# Designing a minibinder against a bacterial Replication protein: a walk through the edits

The chemical problem here is a mixed surface. The target, Replication protein from Bacteria (possibly just one domain of it), offers a strand whose backbone can pair with a strand from a binder. Beside it lies a greasy patch containing a tryptophan, and around that sit scattered charges. A binder has to satisfy all three at once. Every structure below was modelled, and each effect was judged by comparing the prediction model's interface scores between designs, so nothing here was measured.

Target sequence: MLYKLMRESDKDNGQSIPIVQGTPDDFKKWLGAPKNYAYKDLKKSVLIRSIEEINMKIDDMDLELFQAKRGRQVVQVEIHNNFARRSSTKDL

Starting binder, 87 residues: GIKISAMGFTFEIKSPADALIILAISGYMQRLIRKLREKKLSGKKAKKKIKKALKEIKKFLEEAEKEGIDAKTAKEFLKKLEEKFNN

Modelled complex:
């Protein structure tokens, strides 16, 4: 069972980082923002603040925001939880 | 729509709270599995620790729902994890 889990993880994506993803419009809709609300404002006022607060308050979370751009326009947004990938240097 | 990928599973996700729960569960479980691999525990000891962790996660989800948190997709994720480890 453990070997099966490890092989499936390696086969599927190499590193099994949990990811939430969508377009800027997907995130606006998902968070209940008005259609005319600029993604830049959503990112600053909601996404970044929420990520910082979660990382401060929840031990099992190490969230990081990534964006893919076409020119200056964001076309894809990803939030990764790096908690599992974080090194356990305290054990060494 | 918004999609979440965790531990080889992918879901469409409607609730931000549900997504946060899945991110936390997967982070915890993957770190646990990584530590078990590093300690080179026997397959039976590793399985026992994983099952204990899944039981604790189940209690956490039950408590979250009692507080009114929408955890529908997180419960589906946990069910898939239980099936994966239940050989």
């Amino acid at each position: 069972m453990l070997y099966k889990l490890m092989r499936e993880s390696d086969k599927d994506n190499g590193q099994s980082i949990p990811i939430v993803q969508g377009t800027p419009d997907d995130f606006k809709k998902w968070l209940g923002a008005p259609k005319n609300y600029a993604y830049k404002d959503l990112k600053k006022s909601v996404l970044i603040r929420s990520i910082e607060e979660i990382n401060m308050k929840i031990d099992d979370m190490d969230l990081e925001l990534f964006q893919a751009k076409r020119g200056r326009q964001v076309v894809q947004v990803e939030i990764h939880n790096n908690f599992a990938r974080r090194s356990s240097t305290k054990d060494l | 729509g918004i999609k979440i990928s965790a531990m080889g599973f992918t879901f469409e996700i409607k609730s931000p709270a549900d997504a946060l729960i899945i991110l936390a569960i997967s982070g915890y479980m993957q770190r646990l599995i990584r530590k078990l691999r590093e300690k080179k525990l026997s397959g039976k000891k590793a399985k026992k620790k994983i099952k204990k962790a899944l039981k604790e996660i189940k209690k956490f989800l039950e408590e979250a729902e009692k507080e009114g948190i929408d955890a529908k997709t997180a419960k589906e994720f946990l069910k898939k994890l239980e099936e994966k480890f239940n050989n």

On the target, Ile19 and Gln21 offer the strand backbone, Trp30, Leu31 and Pro18 are greasy, and Asp10 and Asp60 carry negative charge. "The parent" means the best design so far, starting with the sequence above.

## Ser5→Asn and Leu20→Arg

Binder Ser5 sat in the first strand, paired backbone to backbone with target Ile19. Leu20, on the first helix, packed against target Ile54 and Met61. This mutant ranked far lower, and the parent stayed. The model no longer placed the binder with confidence, so there are no new contacts to read. A likely contributor is the charge that Arg20 brings to a greasy contact, though Asn5 was not tested apart from it.

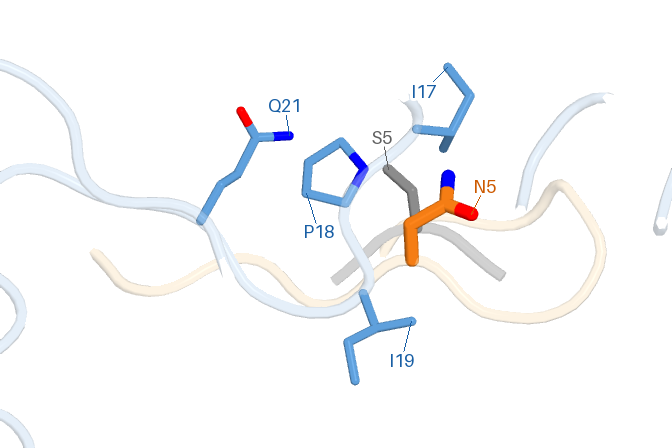
Ser5→Asn near target Ile17, Pro18, Ile19 and Gln21, with the old side chain gray, the new one orange and the target blue. Throughout, dashed lines are the polar contacts of just the one model drawn; the text counts only contacts that most of the models share.

## Gly1→Pro and Gly43→Glu

Gly1, in the loop at the binder's start, lightly touched target Gln21, Gly22 and Asp26. Gly43, on the second helix, had no lasting contact. The pair is predicted to improve binding, and it became the parent. Pro1 kept the same light touches and Glu43 still reached nothing steadily, so the contacts do not explain the gain.

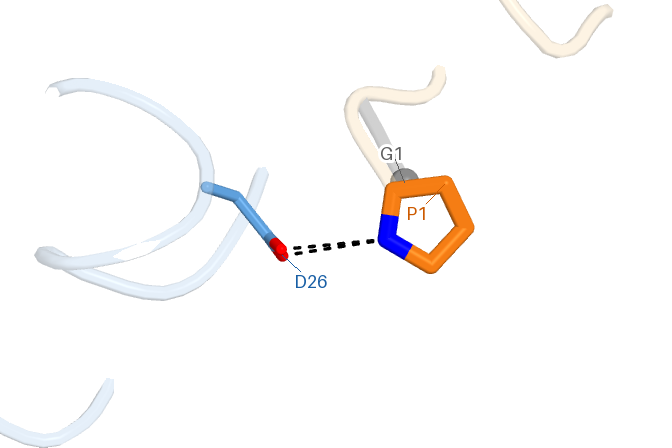
Gly1→Pro beside target Asp26.

## Ile13→Tyr and Tyr28→Phe

Ile13, in the loop before the first helix, packed on target Trp30 and bonded to it through its own backbone. Tyr28, on the helix, packed on target Asp60. Together the edits are predicted to be strongly deleterious, so the parent was kept. Tyr13 lost the backbone bond and only grazed Trp30, Phe28 made slight contact with Asp60 and Phe83, and binder Arg34 lost a bond to the backbone of Arg86. Tyr13 is probably too large to sit as Ile13 did.

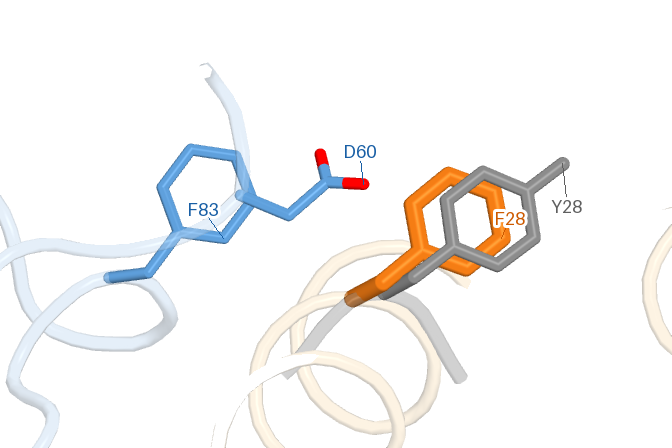
Tyr28→Phe near target Asp60 and Phe83.

## Lys3→Phe and Ala24→Asn

Lys3, in the first strand, paired through its backbone with target Gln21. Ala24, on the helix, made only slight contact with Asp60, Met61 and Asn81. This mutant ranked higher and became the parent. Phe3 kept the backbone pairing, while Asn24 hydrogen-bonded to Asp60 and packed on Met61. Binder Arg31 also gained a bond to the backbone of Phe83 and packing on Ala84, although Leu23 lost its packing on Met61. Asn24 can form a polar bond that alanine's side chain cannot, which may have helped, but the two edits were not separated.

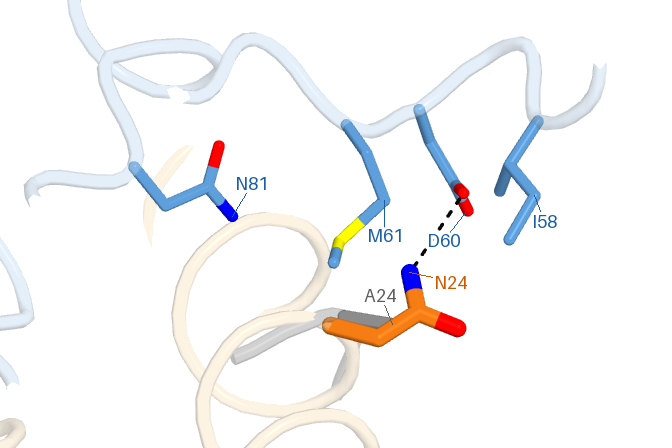
Ala24→Asn near target Ile58, Asp60, Met61 and Asn81.

## Pro1→Arg, Pro16→His, Leu23→Ile and Arg37→Glu

Pro1 lightly touched Gln21, Gly22 and Asp26. Pro16, at the start of the helix, packed on Trp30 and Leu31. Leu23 packed on Pro18, Val20 and Asn81 and bonded to Asn81 through its backbone, while Arg37 packed on Met6. The combination is predicted to impair binding severely, and the parent did not change. With no confident placement left, the damage cannot be assigned to one edit. Putting the more polar histidine against Trp30 and Leu31 is one plausible cost.

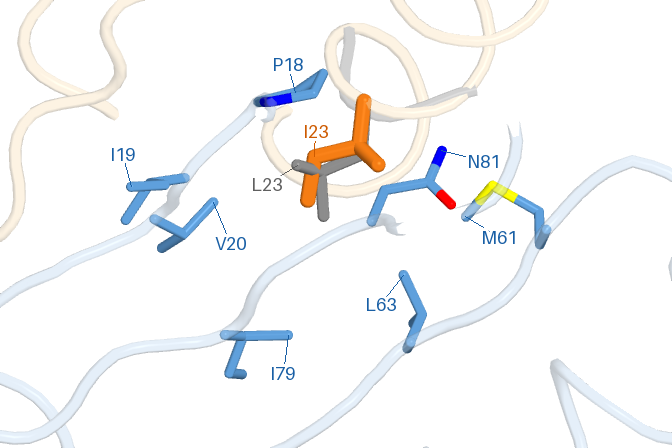
Leu23→Ile, laid onto the parent's pose, near target Pro18, Ile19, Val20, Met61, Leu63, Ile79 and Asn81.

## Ile2→Val, Ser26→Gly, Lys35→Glu and Lys47→Arg

Ile2, in the opening loop, packed on Asp26, Phe27 and Trp30. Ser26 packed on Pro18, Lys35 slightly touched Ser88, and Lys47, on the second helix, had no steady contact. These four together are predicted to be beneficial, and they were carried forward as the parent. Val2 kept all of its partners, Gly26 made only light contact with Pro18, Glu35 let go of Ser88, and Arg47 just reached Leu5. Elsewhere, binder Ala6 now packed on Pro18 and Leu23 on Ile19. The smaller Gly26 may have let the binder settle closer to Pro18, but no single edit can be credited.

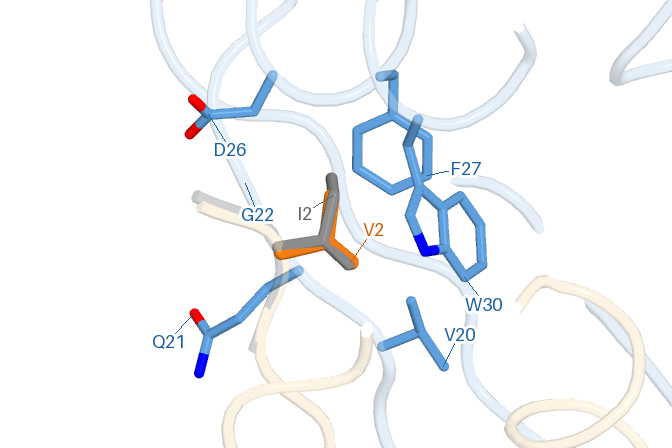
Ile2→Val near target Val20, Gln21, Gly22, Asp26, Phe27 and Trp30.

## Val2→Ile, Ser5→Lys, Ala6→Ser and Leu23→Asn

Val2 packed on Asp26, Phe27 and Trp30, Ser5 paired with the backbone of Ile19, and Ala6 packed on Pro18. Leu23 packed on Pro18, Ile19, Val20 and Asn81, and its backbone bonded to Asn81. The result ranked far lower, leaving the parent in place, and the predicted pose was lost. Polar Asn23 probably suits the greasy neighbors Pro18, Ile19 and Val20 poorly, though three other edits came with it.

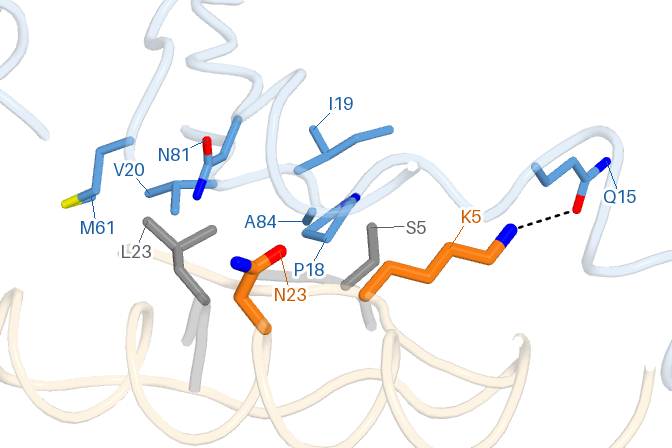
Leu23→Asn and Ser5→Lys near target Gln15, Pro18, Ile19, Val20, Met61, Asn81 and Ala84.

## Pro1→Arg and Leu23→Phe

Pro1 again had only its light touches on Gln21, Gly22 and Asp26, and Leu23 its packing on Pro18, Ile19, Val20 and Asn81 plus the backbone bond to Asn81. Binding is predicted to be strongly impaired, so the parent held. Oddly, the listed contacts grew: Arg1 bonded to Asp26 through its backbone, and Phe23 kept its old partners while adding Met61, Leu63 and Ile79. In exchange, Leu20 lost Ile54 and Asn24 lost Met61. The bulkier Phe23 may have pushed these neighbors off their partners.

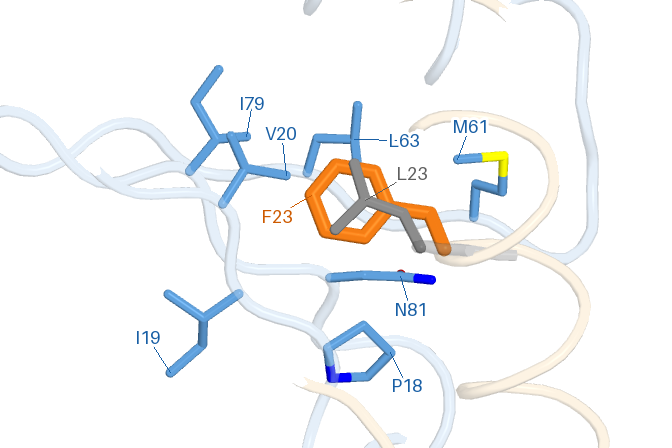
Leu23→Phe near target Pro18, Ile19, Val20, Met61, Leu63, Ile79 and Asn81.

## Phe3→Tyr and Ile13→Lys

Phe3 paired through its backbone with Gln21, and Ile13 packed on Trp30 and bonded to it through its backbone. This mutant ranked far below the parent, which remained. Tyr3 kept its pairing, but Lys13 barely met Trp30 and lost the backbone bond. Pro16 lost Leu31, Leu23 its packing on Asn81, and Gln30 its packing on Ala84. A charged lysine is a poor replacement for a greasy side chain against tryptophan, which probably accounts for part of the loss.

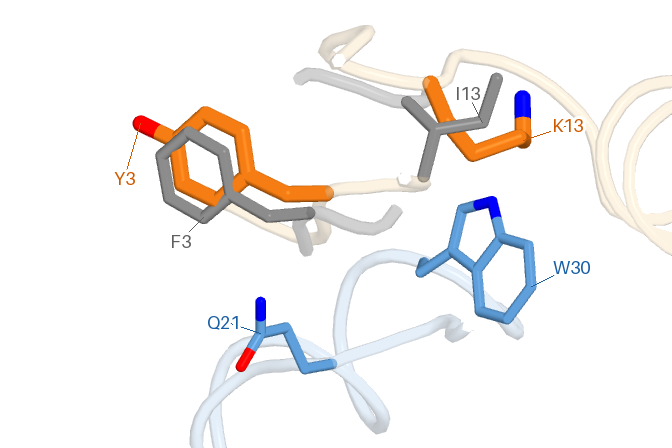
Phe3→Tyr and Ile13→Lys near target Gln21 and Trp30.

## Phe3→Tyr, Pro16→Ala, Leu20→Phe and Glu43→Pro

Phe3 held its backbone pairing with Gln21, Pro16 packed on Trp30 and Leu31, Leu20 on Ile54, and Glu43 on Met1. The set is predicted to be deleterious, plainly though less drastically than the previous one, and the parent was retained. Phe20 reached Ile54, Ile58 and Met61, and Tyr3 kept its pairing. Against that, Ala16 only brushed Trp30, Pro43 lost Met1, and Ile13 lost its backbone bond to Trp30. The smaller Ala16 offers less surface to Trp30 and Leu31, a likely part of the cost.

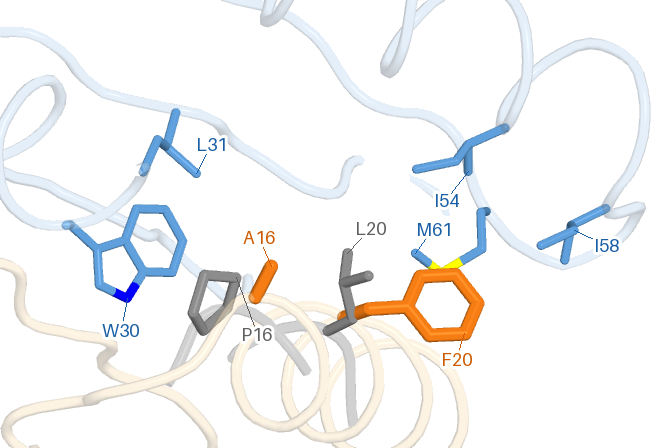
Leu20→Phe and Pro16→Ala near target Trp30, Leu31, Ile54, Ile58 and Met61.

## Tyr28→Phe and Lys84→Glu

In this parent Tyr28 only lightly touched Asp60 and Phe83, and Lys84, on the third helix, lightly touched Glu8 and Ser9. The predicted effect was neutral, and the parent was not replaced. Phe28 kept the same light contacts and Glu84 packed on Met1. Binder Phe9 and Phe85 also gained Met1, and Ile33 gained Leu5, with no visible benefit. Tyr28's hydroxyl therefore seems to matter little, which makes Tyr13 the stronger suspect in the earlier Tyr28→Phe mutant.

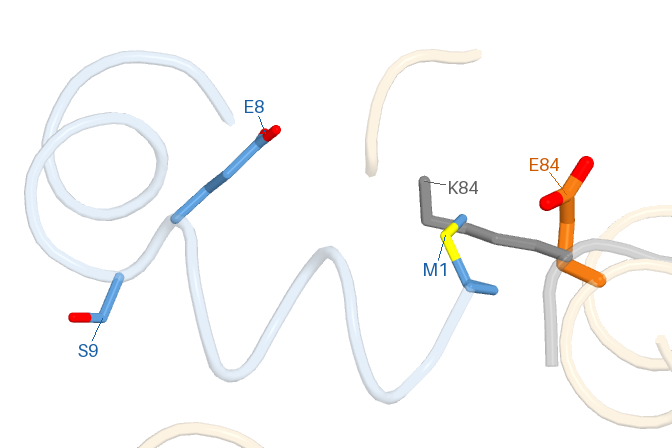
Lys84→Glu near target Met1, Glu8 and Ser9.

## Phe3→Leu and Met7→Ala

Phe3 had its backbone pairing with Gln21, and Met7, in the loop after the strand, slightly touched Ser9 and Ser16. This mutant ranked about level with the parent, which was kept. Leu3 paired as before and Ala7 still grazed Ser16. Asn24 gained a bond to the backbone of Asp60, while Phe85 lost Leu5. Position 3 seems to contribute mainly through its backbone, which this edit leaves intact.

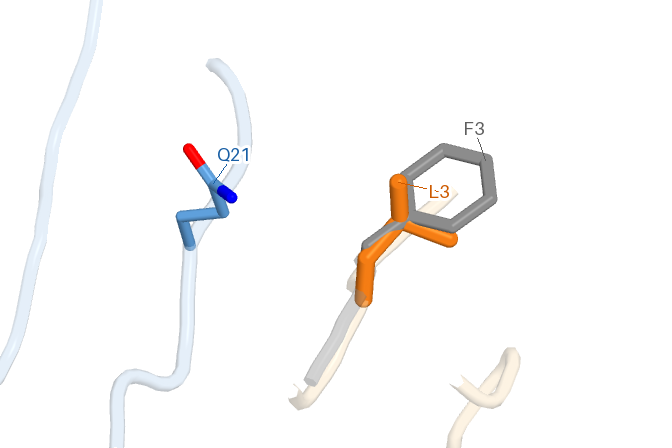
Phe3→Leu beside target Gln21.

## Val2→Phe, Ser5→Tyr, Ser15→His and Leu23→Phe

Val2 packed on Asp26, Phe27 and Trp30, Ser5 paired with Ile19, and Ser15, in the loop, only skimmed Trp30. Leu23 had its packing on Pro18, Ile19, Val20 and Asn81 and its backbone bond to Asn81. A very large drop in rank was predicted, and the parent survived. No confident placement remained. Four larger side chains at once probably overfilled the interface, but which one did the harm is unknown.

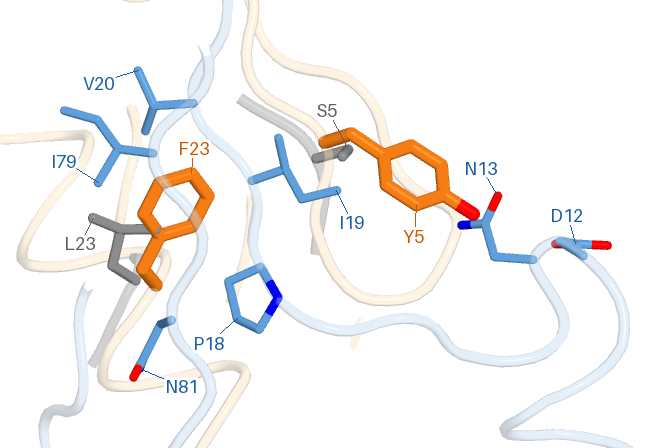
Leu23→Phe and Ser5→Tyr, laid onto the parent's pose, near target Asp12, Asn13, Pro18, Ile19, Val20, Ile79 and Asn81.

## Phe3→Tyr and Ile50→Val

Phe3 was paired with Gln21 as before, and Ile50, on the second helix, slightly touched Leu5. The change is predicted to be neutral, so the parent stood. Tyr3 preserved the pairing, Val50 shifted its light touch to Leu2, and Gln30 gained a hydrogen bond to Ser16. Tyrosine and phenylalanine are similar in size, which fits the lack of effect.

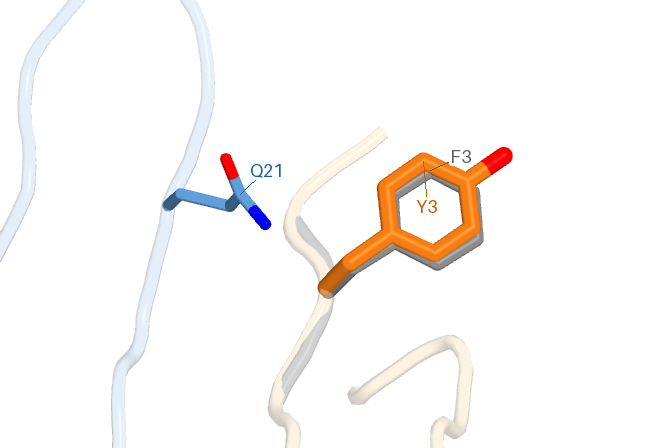
Phe3→Tyr beside target Gln21.

## Ile13→Ala and Gly26→Asn

Ile13 packed on Trp30 and bonded to it through its backbone, while Gly26 lightly touched Pro18. The pair ranks far lower, and the parent was unchanged. Ala13 kept both interactions with Trp30 and Asn26 packed on Pro18, yet the whole pose shifted. Leu23 gained Met61 and Arg31 a salt bridge with Asp60, but Ala6 lost Pro18, Lys14 its backbone bond to Trp30, and Pro16 its packing on Leu31. The bulkier Asn26 may have forced the shift, and the smaller Ala13 may have weakened the packing.

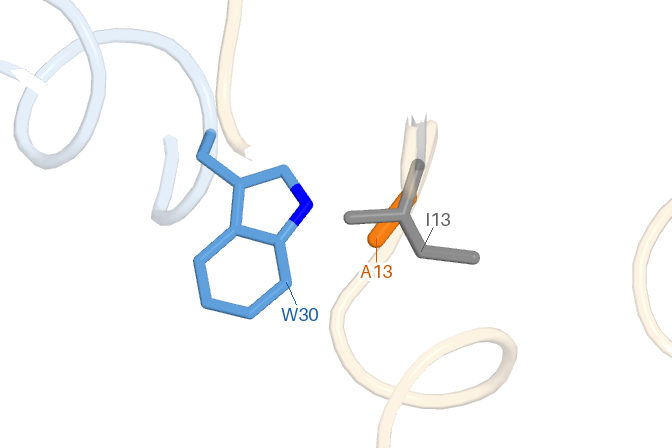
Ile13→Ala beside target Trp30.

## Ile13→Phe and Ser15→Thr

Ile13 had the same two interactions with Trp30, and Ser15 its slight touch there. Binding is predicted to be much impaired, and the parent stayed on. Phe13 packed on Val20 as well as Trp30 but lost the backbone bond, while Thr15 still only skimmed Trp30. As with Tyr13, a large aromatic ring probably fits this spot badly.

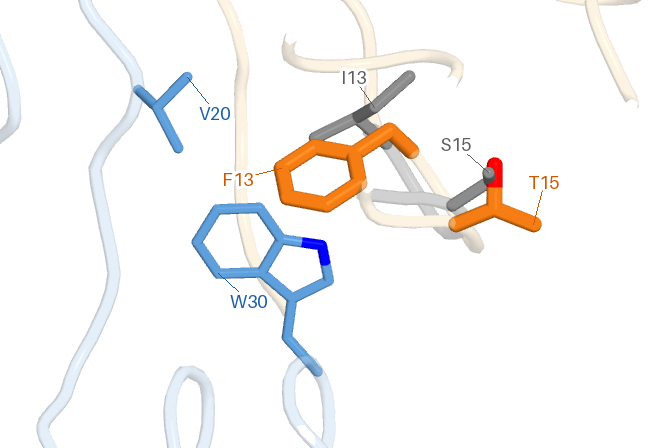
Ile13→Phe and Ser15→Thr near target Val20 and Trp30.

## Ile4→Met and Ser15→Met

Ile4, in the first strand, packed on Val20, and Ser15 lightly touched Trp30. This mutant ranked far lower, with the parent kept and the confident pose gone. Both changes stay uncharged, so simple polarity does not explain the result, and the two were not separated.

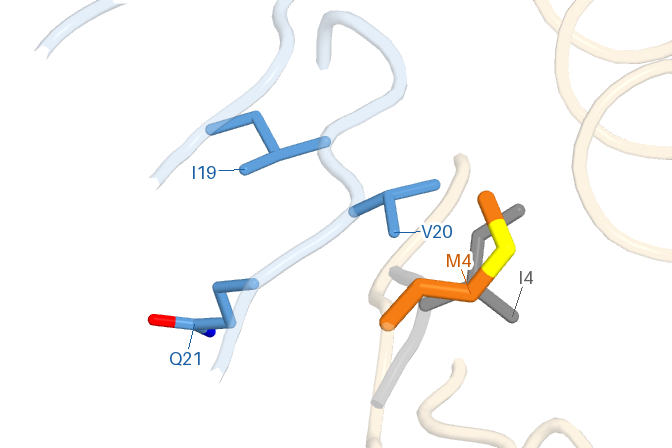
Ile4→Met, laid onto the parent's pose, near target Ile19, Val20 and Gln21.

## Phe3→Ser, Leu23→Gly, Arg34→Ile and Arg37→Ala

Phe3 paired with Gln21, and Leu23 had its packing on Pro18, Ile19, Val20 and Asn81 plus the backbone bond to Asn81. Arg34's side chain bonded to the backbone of Ala84, and Arg37 packed on Met6 and formed a salt bridge with Asp10. The four are predicted to impair binding, clearly but not drastically, and the parent was kept. Ser3 held its pairing and Gly23 its backbone bond, but Leu23's packing vanished. Ile34 packed on Ala84 without the bond, and Ala37 barely met Met6. Leu36 gained Met6 and Lys84 gained Leu5, while Pro16 lost Leu31. Losing Leu23's side chain and Arg37's charge probably both cost something.

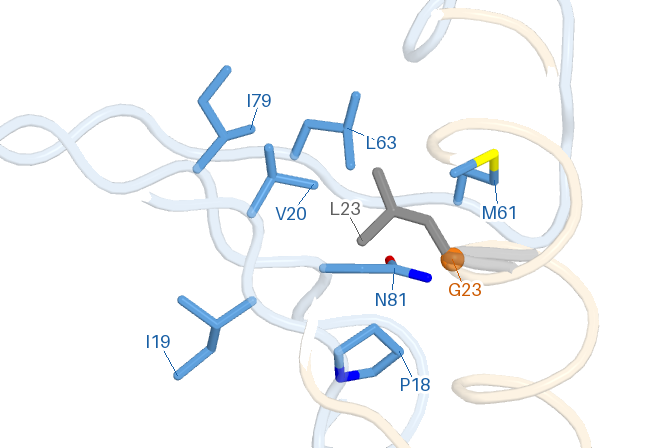
Leu23→Gly near target Pro18, Ile19, Val20, Met61, Leu63, Ile79 and Asn81.

## The best design

The overall best is the parent carrying Gly1→Pro, Ile2→Val, Lys3→Phe, Ala24→Asn, Ser26→Gly, Lys35→Glu, Gly43→Glu and Lys47→Arg. It ranks far higher than the starting binder, and its predicted interface is confident.

Final binder: PVFISAMGFTFEIKSPADALIILNIGGYMQRLIRELREKKLSEKKARKKIKKALKEIKKFLEEAEKEGIDAKTAKEFLKKLEEKFNN

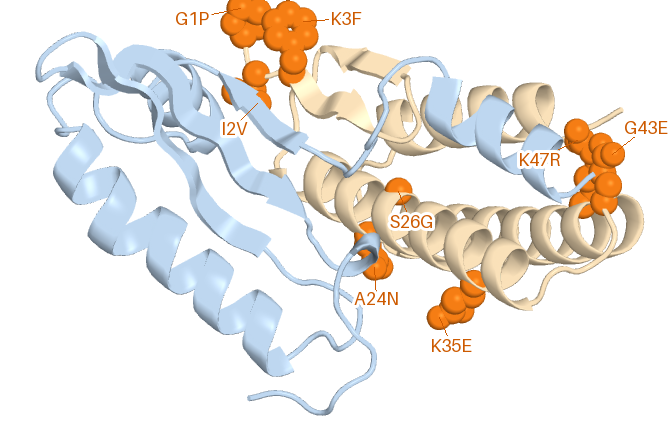
The whole final complex, with the target pale blue, the binder pale orange and the side chains that differ from the start shown as orange spheres.

## What this target wants from a binder

The predictions favor a binder strand whose backbone pairs with target Ile19 and Gln21. Position 3 tolerated Phe, Tyr or Leu, since the pairing survived each time. Ser5 is best left alone: Asn, Lys and Tyr all appeared in mutants that lost their pose, though never by themselves. Ile4, facing Val20, also looks worth keeping.

Against Trp30, the predictions favor isoleucine at position 13. Tyr, Lys, Ala and Phe all ranked far lower there, each with a partner edit, which points to a medium-sized greasy side chain. Pro16 and Leu20 extend this greasy surface, and no replacement tried at either was in a mutant that ranked higher. Leu23, set among Pro18, Ile19 and Val20, looks similarly demanding: Ile, Asn, Phe and Gly all came in losing combinations.

Around the rim, polar and charged side chains have a place. Asn24 can bond to Asp60, Arg31 and Arg34 reach the backbone near Phe83 and Ala84, and Arg37 can pair with Asp10. A small residue at position 26 seems preferable beside Pro18. What to avoid is charge or polarity in the greasy center, oversized rings at positions 13 and 23, and the loss of Arg37's positive charge. Most edits were tested in company, so these are leanings rather than rules.